Target, HTH crp-type domain-containing protein from Lachnospiraceae: MIEEKELDLFLTDNYKVLSLMNKPCYLVGGTYTSITQKEIADALGFNIMKANSIIKRLIEMGYVHAIEKHRGRYIVTEKAKAIIEKIER

Starting binder, a nanobody numbered sequentially along its chain: QVQLVESGGGLVQAGGSLRLSCAASGFTVSNNGLAWYRQAPGKEREWVAAIQSIGDIIKYADSVKGRFTISRDNAKNTVYLQMNSLKPEDTAVYYCYVNIGSPYWGQGTQVTVSA

Modelled complex:
């Protein structure tokens, strides 16, 4: 059963970025996601400022952590993975 | 400017079918998540079906699973809701919805299912 806030996430560009960042092809060693903001922008047809804004919002919401001093390295949180699994099951 | 225009509503007997269309302009349906909502008289608006551009992901409310099908035609920039096995409780105004920085709603199309 999808809750209203999960549906709101699902329907926006925030979900596109989050789902992309969670794809196994970007996972390195089972520990972090390797994808740059430019790669996200190019893959989704966004400009770089939009991709940056969405990533900041995903971090604020607790769905993504940036790895300090390592550009393009992120952790998709267990909170986010649970939501993605529930939506994409 | 972003616009959503629903069509295809009408009066139909229980057990019948209708196909709703949501013609989009000002953005592309291929790049965005879209949903159908409905609102029956005296009730709150409720989510019915949703489709997201990434991953070919489709979700339905439990009350319509197996009876309704959401789809899109990227060439026509249009999203559809095929409604089969209609019941009187499906009677509502059906709205198309997108959120692309801001929420946008269509004007709605009335579906009335008679017993």
């Amino acid at each position: 059963m999808i809750e209203e806030k999960e549906l709101d996430l699902f329907l926006t560009d925030n979900y596109k970025v989050l789902s992309l960042m969670n794809k196994p092809c970007y996972l390195v060693g089972g520990t972090y996601t390797s994808i740059t903001q430019k790669e996200i922008a190019d893959a989704l047809g966004f400009n770089i400022m939009k991709a940056n804004s969405i990533i900041k919002r995903l971090i604020e919401m607790g769905y993504v952590h940036a790895i300090e001093k390592h550009r393009g390295r992120y952790i998709v949180t267990e909170k986010a993975k649970a939501i993605i699994e529930k939506i994409e099951r | 400017q972003v616009q959503l225009v629903e069509s295809g509503g009408g009066l139909v007997q229980a057990g019948g079918s209708l196909r709703l269309s949501c013609a989009a302009s000002g953005f592309t349906v291929s790049n965005n998540g879209l949903a159908w909502y409905r609102q029956a008289p005296g009730k709150e608006r409720e989510w019915v079906a949703a489709i997201q551009s990434i991953g070919d992901i489709i979700k339905y409310a439990d009350s319509v699973k197996g009876r309704f099908t959401i789809s899109r035609d990227n060439a026509k920039n249009t999203v559809y809701l095929q409604m089969n096995s209609l019941k009187p409780e499906d009677t509502a105004v059906y709205y198309c919805y997108v959120n692309i920085g801001s929420p946008y709603w269509g004007q709605g199309t009335q579906v009335t299912v008679s017993a």

All structures and binding outcomes here come from computed models of the complex, not from measurement.

## Mutant 1

The binder changes are A35→V in CDR1 and A50→G in CDR2. A35 rests against target L11, and A50 against target F10.

Carrying both, the binder forms a predicted interaction far weaker than that of the running best, here the starting design. No reliable pose emerges. Valine may crowd L11, or glycine may leave a gap beside F10.

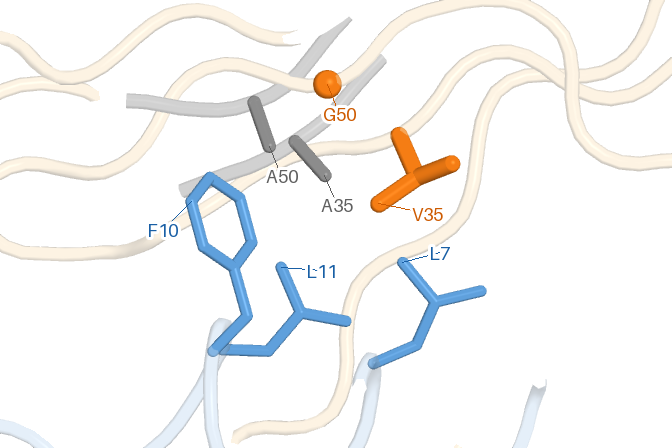
A35→V and A50→G near target L7, F10 and L11, with old side chains gray, new ones orange and target residues blue. Only one of the repeated predictions is pictured each time, with dashes for its possible hydrogen bonds; a bond that most other predictions lack is treated as absent in the text.

## Mutant 2

This mutant combines I51→W in CDR2 with N99→G in CDR3. I51 only grazes target F10, while N99 lies against target T12.

The changes sharply decrease predicted affinity, and the model cannot place the binder with confidence. Tryptophan may be too large for its place in the fold, and glycine removes the side chain that meets T12.

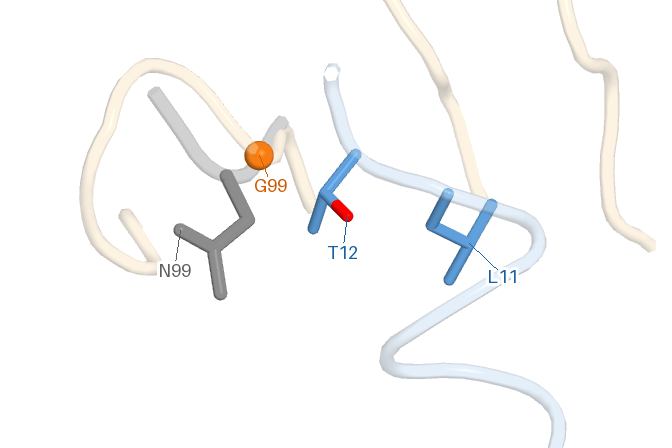
N99→G beside target L11 and T12.

## Mutant 3

G33→D in CDR1 accompanies A50→D. G33 makes marginal contact with target L11, and A50 sits against target F10.

In the model, the pair appears to compromise binding severely, leaving no dependable pose. Both carboxylates would lie near hydrophobic target side chains, where shedding water is probably costly.

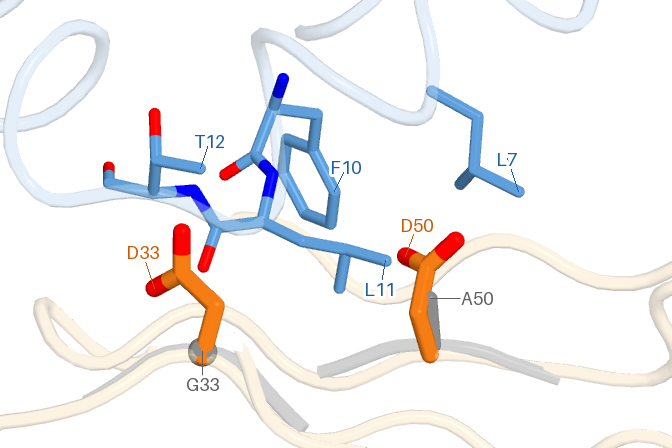
A50→D and G33→D, overlaid on the earlier design's pose, with target L7, F10, L11 and T12.

## Mutant 4

The changes are N31→Y in CDR1 and N99→W. N31 shares a backbone hydrogen bond with target K16, and N99 contacts target T12.

This binder's computed interaction is much weaker than that of the running best. Its placement is uncertain, so there are no new contacts to interpret. Two large rings replace compact polar groups, and either might not fit.

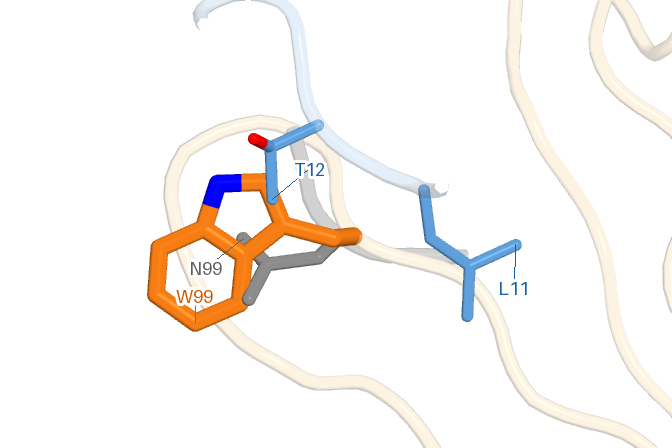
N99→W next to target L11 and T12.

## Mutant 5

N31→P comes with I57→V in CDR2. N31 has its backbone bond to target K16, while I57 leans on target F10 and E88.

Predicted affinity drops steeply, and no convincing complex forms. Proline restricts the backbone and lacks an amide hydrogen, which could disturb CDR1. Valine also offers F10 less surface than isoleucine does.

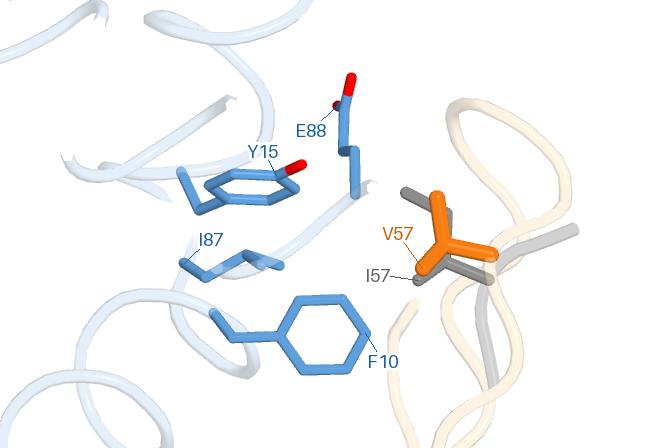
I57→V among target F10, Y15, I87 and E88.

## Mutant 6

A50→M and N99→F replace the binder residues that meet target F10 and T12, respectively.

The combination appears to damage modelled binding badly, with no well-defined pose. Methionine suits F10 chemically but may need more room than is available. The phenylalanine could equally be responsible.

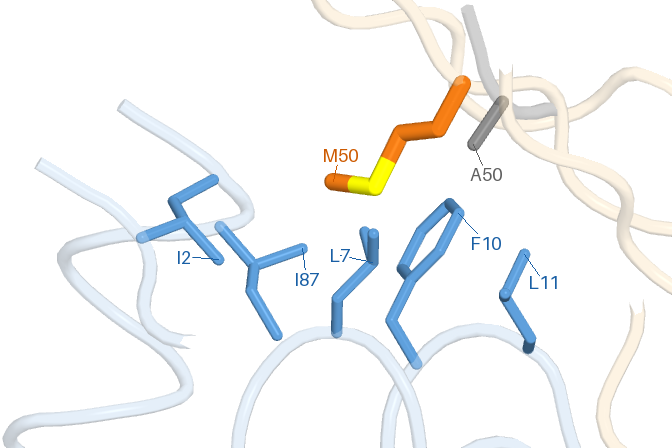
A50→M with target I2, L7, F10, L11 and I87.

## Mutant 7

G33→Q is paired with I54→L in CDR2. G33 just brushes target L11, and I54 lies against target K16.

With these changes, the predicted interaction is far stronger than that of the running best. This mutant takes its place, and both changes carry forward.

Q33 rests on target L11 and hydrogen-bonds to target D13, while L54 keeps the K16 contact. Target I2 trades binder K59 for framework residue W47. Glutamine is the likelier contributor, though it is not tested alone. Its methylenes can cover leucine while its neutral amide reaches an acid that the aspartate of mutant 3 might repel.

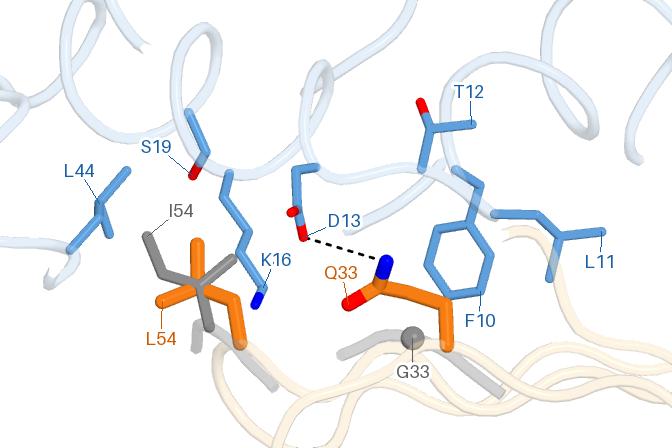
I54→L and G33→Q with target F10, L11, T12, D13, K16, S19 and L44.

## Mutant 8

The changes are A35→K and, in CDR3, Y97→F. Both original residues contact target L11.

Together they greatly decrease computed affinity, and the binder finds no trustworthy pose. Lysine brings length and charge to a nonpolar contact, which seems the harsher change, although loss of the tyrosine hydroxyl may also matter.

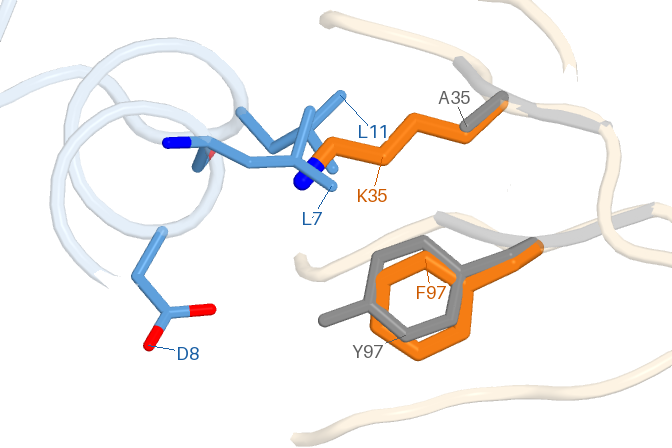
A35→K and Y97→F, superimposed on the earlier design's pose, near target L7, D8 and L11.

## Mutant 9

Q33→G restores the starting residue, alongside P103→A in CDR3. Q33 touches target L11 and bonds to target D13, whereas P103 has no consistent target contact.

The pair appears to weaken predicted binding greatly. G33 forms a backbone-to-backbone hydrogen bond with L11, but the side-chain contact and the D13 bond disappear. Binder K59 regains target I2, and A103 still makes no lasting contact. This supports a role for glutamine, although losing proline could also loosen CDR3.

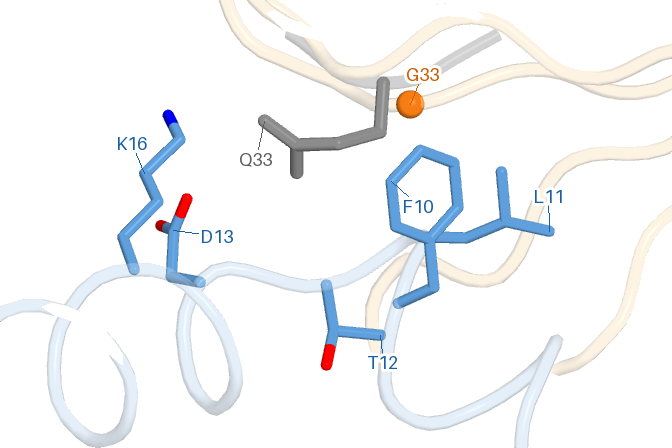
Q33→G beside target F10, L11, T12, D13 and K16.

## Mutant 10

Q52→P in CDR2 comes with Y97→T. Q52 hydrogen-bonds to the backbone of target F10 and lies against F10 and Y15. Y97 contacts target L11.

The modelled interaction is far weaker than that of the running best, and the pose is unresolved. Proline cannot supply glutamine's hydrogen bond, and threonine probably falls short of L11.

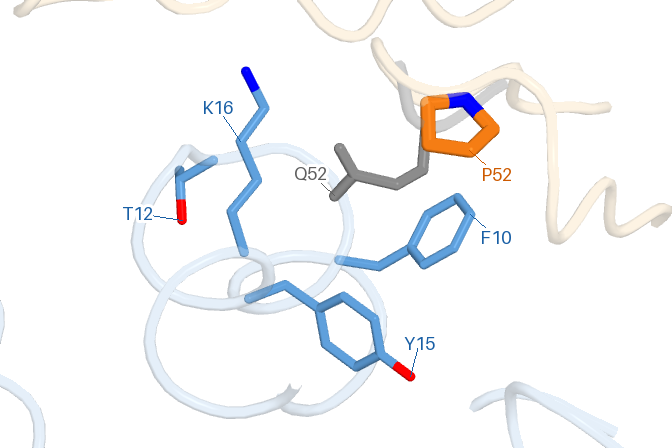
Q52→P, placed on the earlier design's pose, with target F10, T12, Y15 and K16.

## Mutant 11

This mutant carries L34→Y in CDR1 and Y97→K. L34 only skims target L11, while Y97 presses against it.

Expected affinity falls heavily, with no credible binding geometry. Position 34 usually points into a nanobody's core, where tyrosine may be too bulky. Lysine, meanwhile, swaps a ring for a flexible, charged chain beside L11.

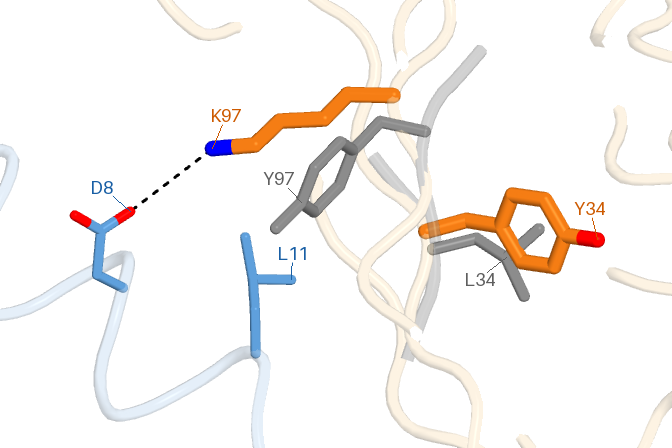
Y97→K and L34→Y near target D8 and L11.

## Mutant 12

The changes are L34→I and L54→F. L34 grazes target L11, and L54 contacts target K16.

The pair appears to boost predicted binding. It becomes the running best, with both changes retained.

I34 has no persistent target contact, but F54 spreads across target Y15, K16, S19, L20 and L44. Binder Q52 adds a hydrogen bond to the backbone of target T12, and binder I57 exchanges target E88 for Y15. The ring plausibly fills a largely nonpolar patch that leucine leaves uncovered, though a contribution from I34 cannot be excluded.

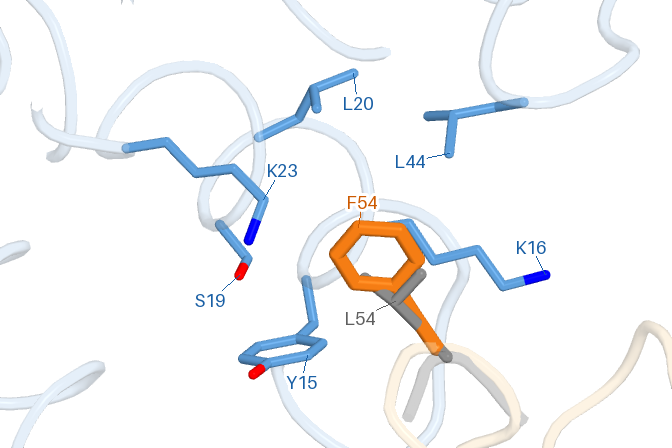
L54→F among target Y15, K16, S19, L20, K23 and L44.

## Mutant 13

A35→F accompanies I57→F. A35 meets target L11, and I57 now touches target F10, Y15 and I87.

Carrying the two rings, the binder has a much weaker computed interaction than the running best and cannot be positioned reliably. Either site may be too tight for phenylalanine. Crowding at 35 would also fit the results with valine and lysine.

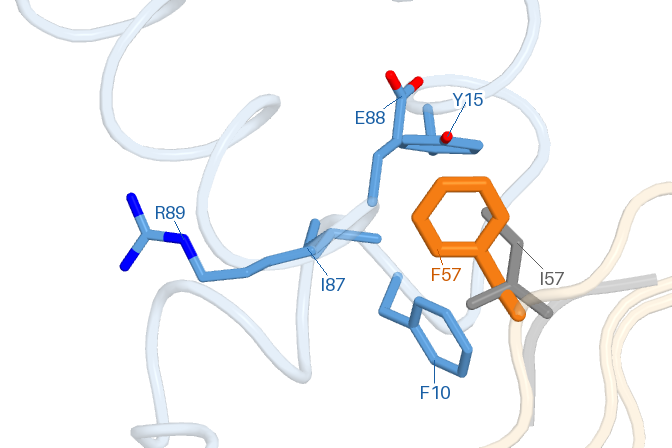
I57→F, overlaid on the earlier design's pose, with target F10, Y15, I87, E88 and R89.

## Mutant 14

I51→L and K59→L both lie in CDR2. I51 brushes target F10. K59 contacts target I2, F10 and I87, and hydrogen-bonds to the I87 backbone.

The changes increase predicted affinity, and both carry forward in a new running best.

L51 remains peripheral to F10. L59 keeps the F10 and I87 contacts but gives up I2 and the hydrogen bond. Binder F54 gains target K23, binder I57 regains target E88, and both lose target Y15. The bond from binder Q52 to target T12 also goes. Leucine may suit the hydrophobic surroundings of 59 better than a charged lysine, though L51 could also help by adjusting the loop.

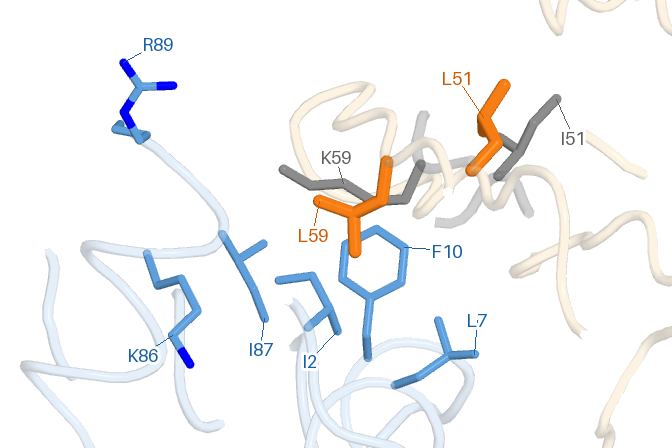
K59→L and I51→L with target I2, L7, F10, K86, I87 and R89.

## Mutant 15

S53→D in CDR2 is paired with N99→T. S53 lightly touches target K16, and N99 now only skims target L11 and T12.

Modelled binding appears to suffer greatly. D53 forms a salt bridge with K16, and T99 grazes only L11. Binder Q52 recovers its bond to target T12 but loses Y15. Binder N31 loses its backbone bond to K16, and binder F54 loses target K23. An exposed salt bridge may not repay these losses, and the threonine may carry its own cost.

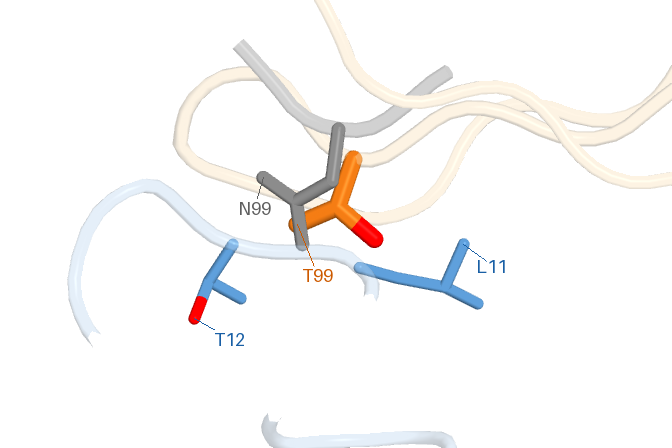
N99→T beside target L11 and T12.

## Mutant 16

The changes are I34→L, a return to the starting residue, and N99→G. I34 marginally contacts target L11, and N99 brushes target L11 and T12.

This binder's predicted interaction is weaker than that of the running best. L34 and G99 each graze L11. Binder Q52 regains its bond to target T12, while binder F54 loses target K23. These small shifts do not clearly explain the decline. Glycine at 99 permits a pose here, which casts some suspicion on W51 in mutant 2, although the backgrounds differ.

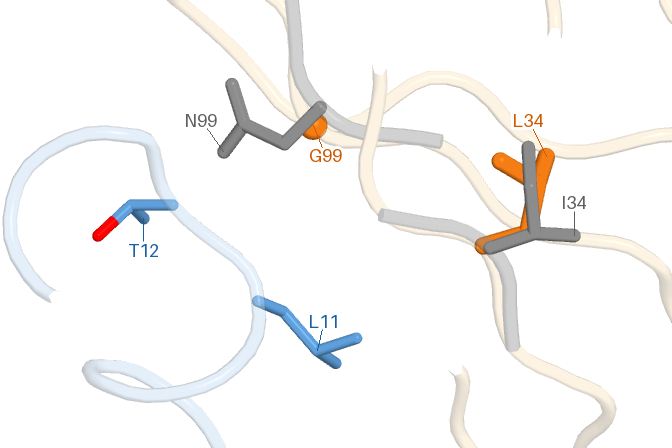
N99→G and I34→L near target L11 and T12.

## What the predictions favor

The best design overall is mutant 14: QVQLVESGGGLVQAGGSLRLSCAASGFTVSNNQIAWYRQAPGKEREWVAALQSFGDIILYADSVKGRFTISRDNAKNTVYLQMNSLKPEDTAVYYCYVNIGSPYWGQGTQVTVSA

It differs from the start by G33→Q, L34→I, I51→L, I54→F and K59→L. Its modelled pose is confident, and it is predicted to bind far better than the starting design.

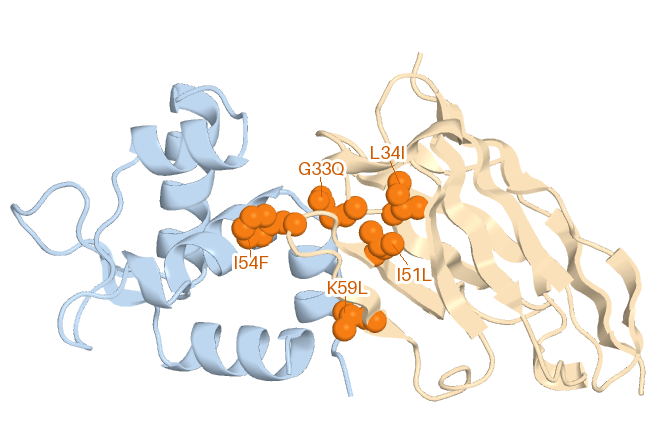
The whole final complex, with the target pale blue, the binder pale orange and side chains that differ from the start as orange spheres.

The predictions favor close, mostly nonpolar coverage of target F10 and L11. Binder A50, I57 and L59 surround F10, with I57 also reaching target E88 and L59 reaching target I87. Binder A35 and Y97 meet L11, and binder W47 covers target I2 and L7. An aromatic ring is favored at binder position 54, where it spans target K16, S19, L20, K23 and L44.

Neutral polar residues complete the modelled interface. Binder Q33 covers target L11 and T12 while bonding to D13, binder Q52 bonds to the target F10 backbone, and binder N31 keeps a backbone bond with target K16.

Because the changes come in pairs, these preferences remain inferences. The models favor keeping alanine at 35 and 50, isoleucine at 57, tyrosine at 97 and asparagine at 31 and 99. They suggest avoiding bulky rings at 34 and 51, proline at 31 or 52, new charges against target F10 and L11, and a salt bridge to target K16 that comes at the expense of existing contacts.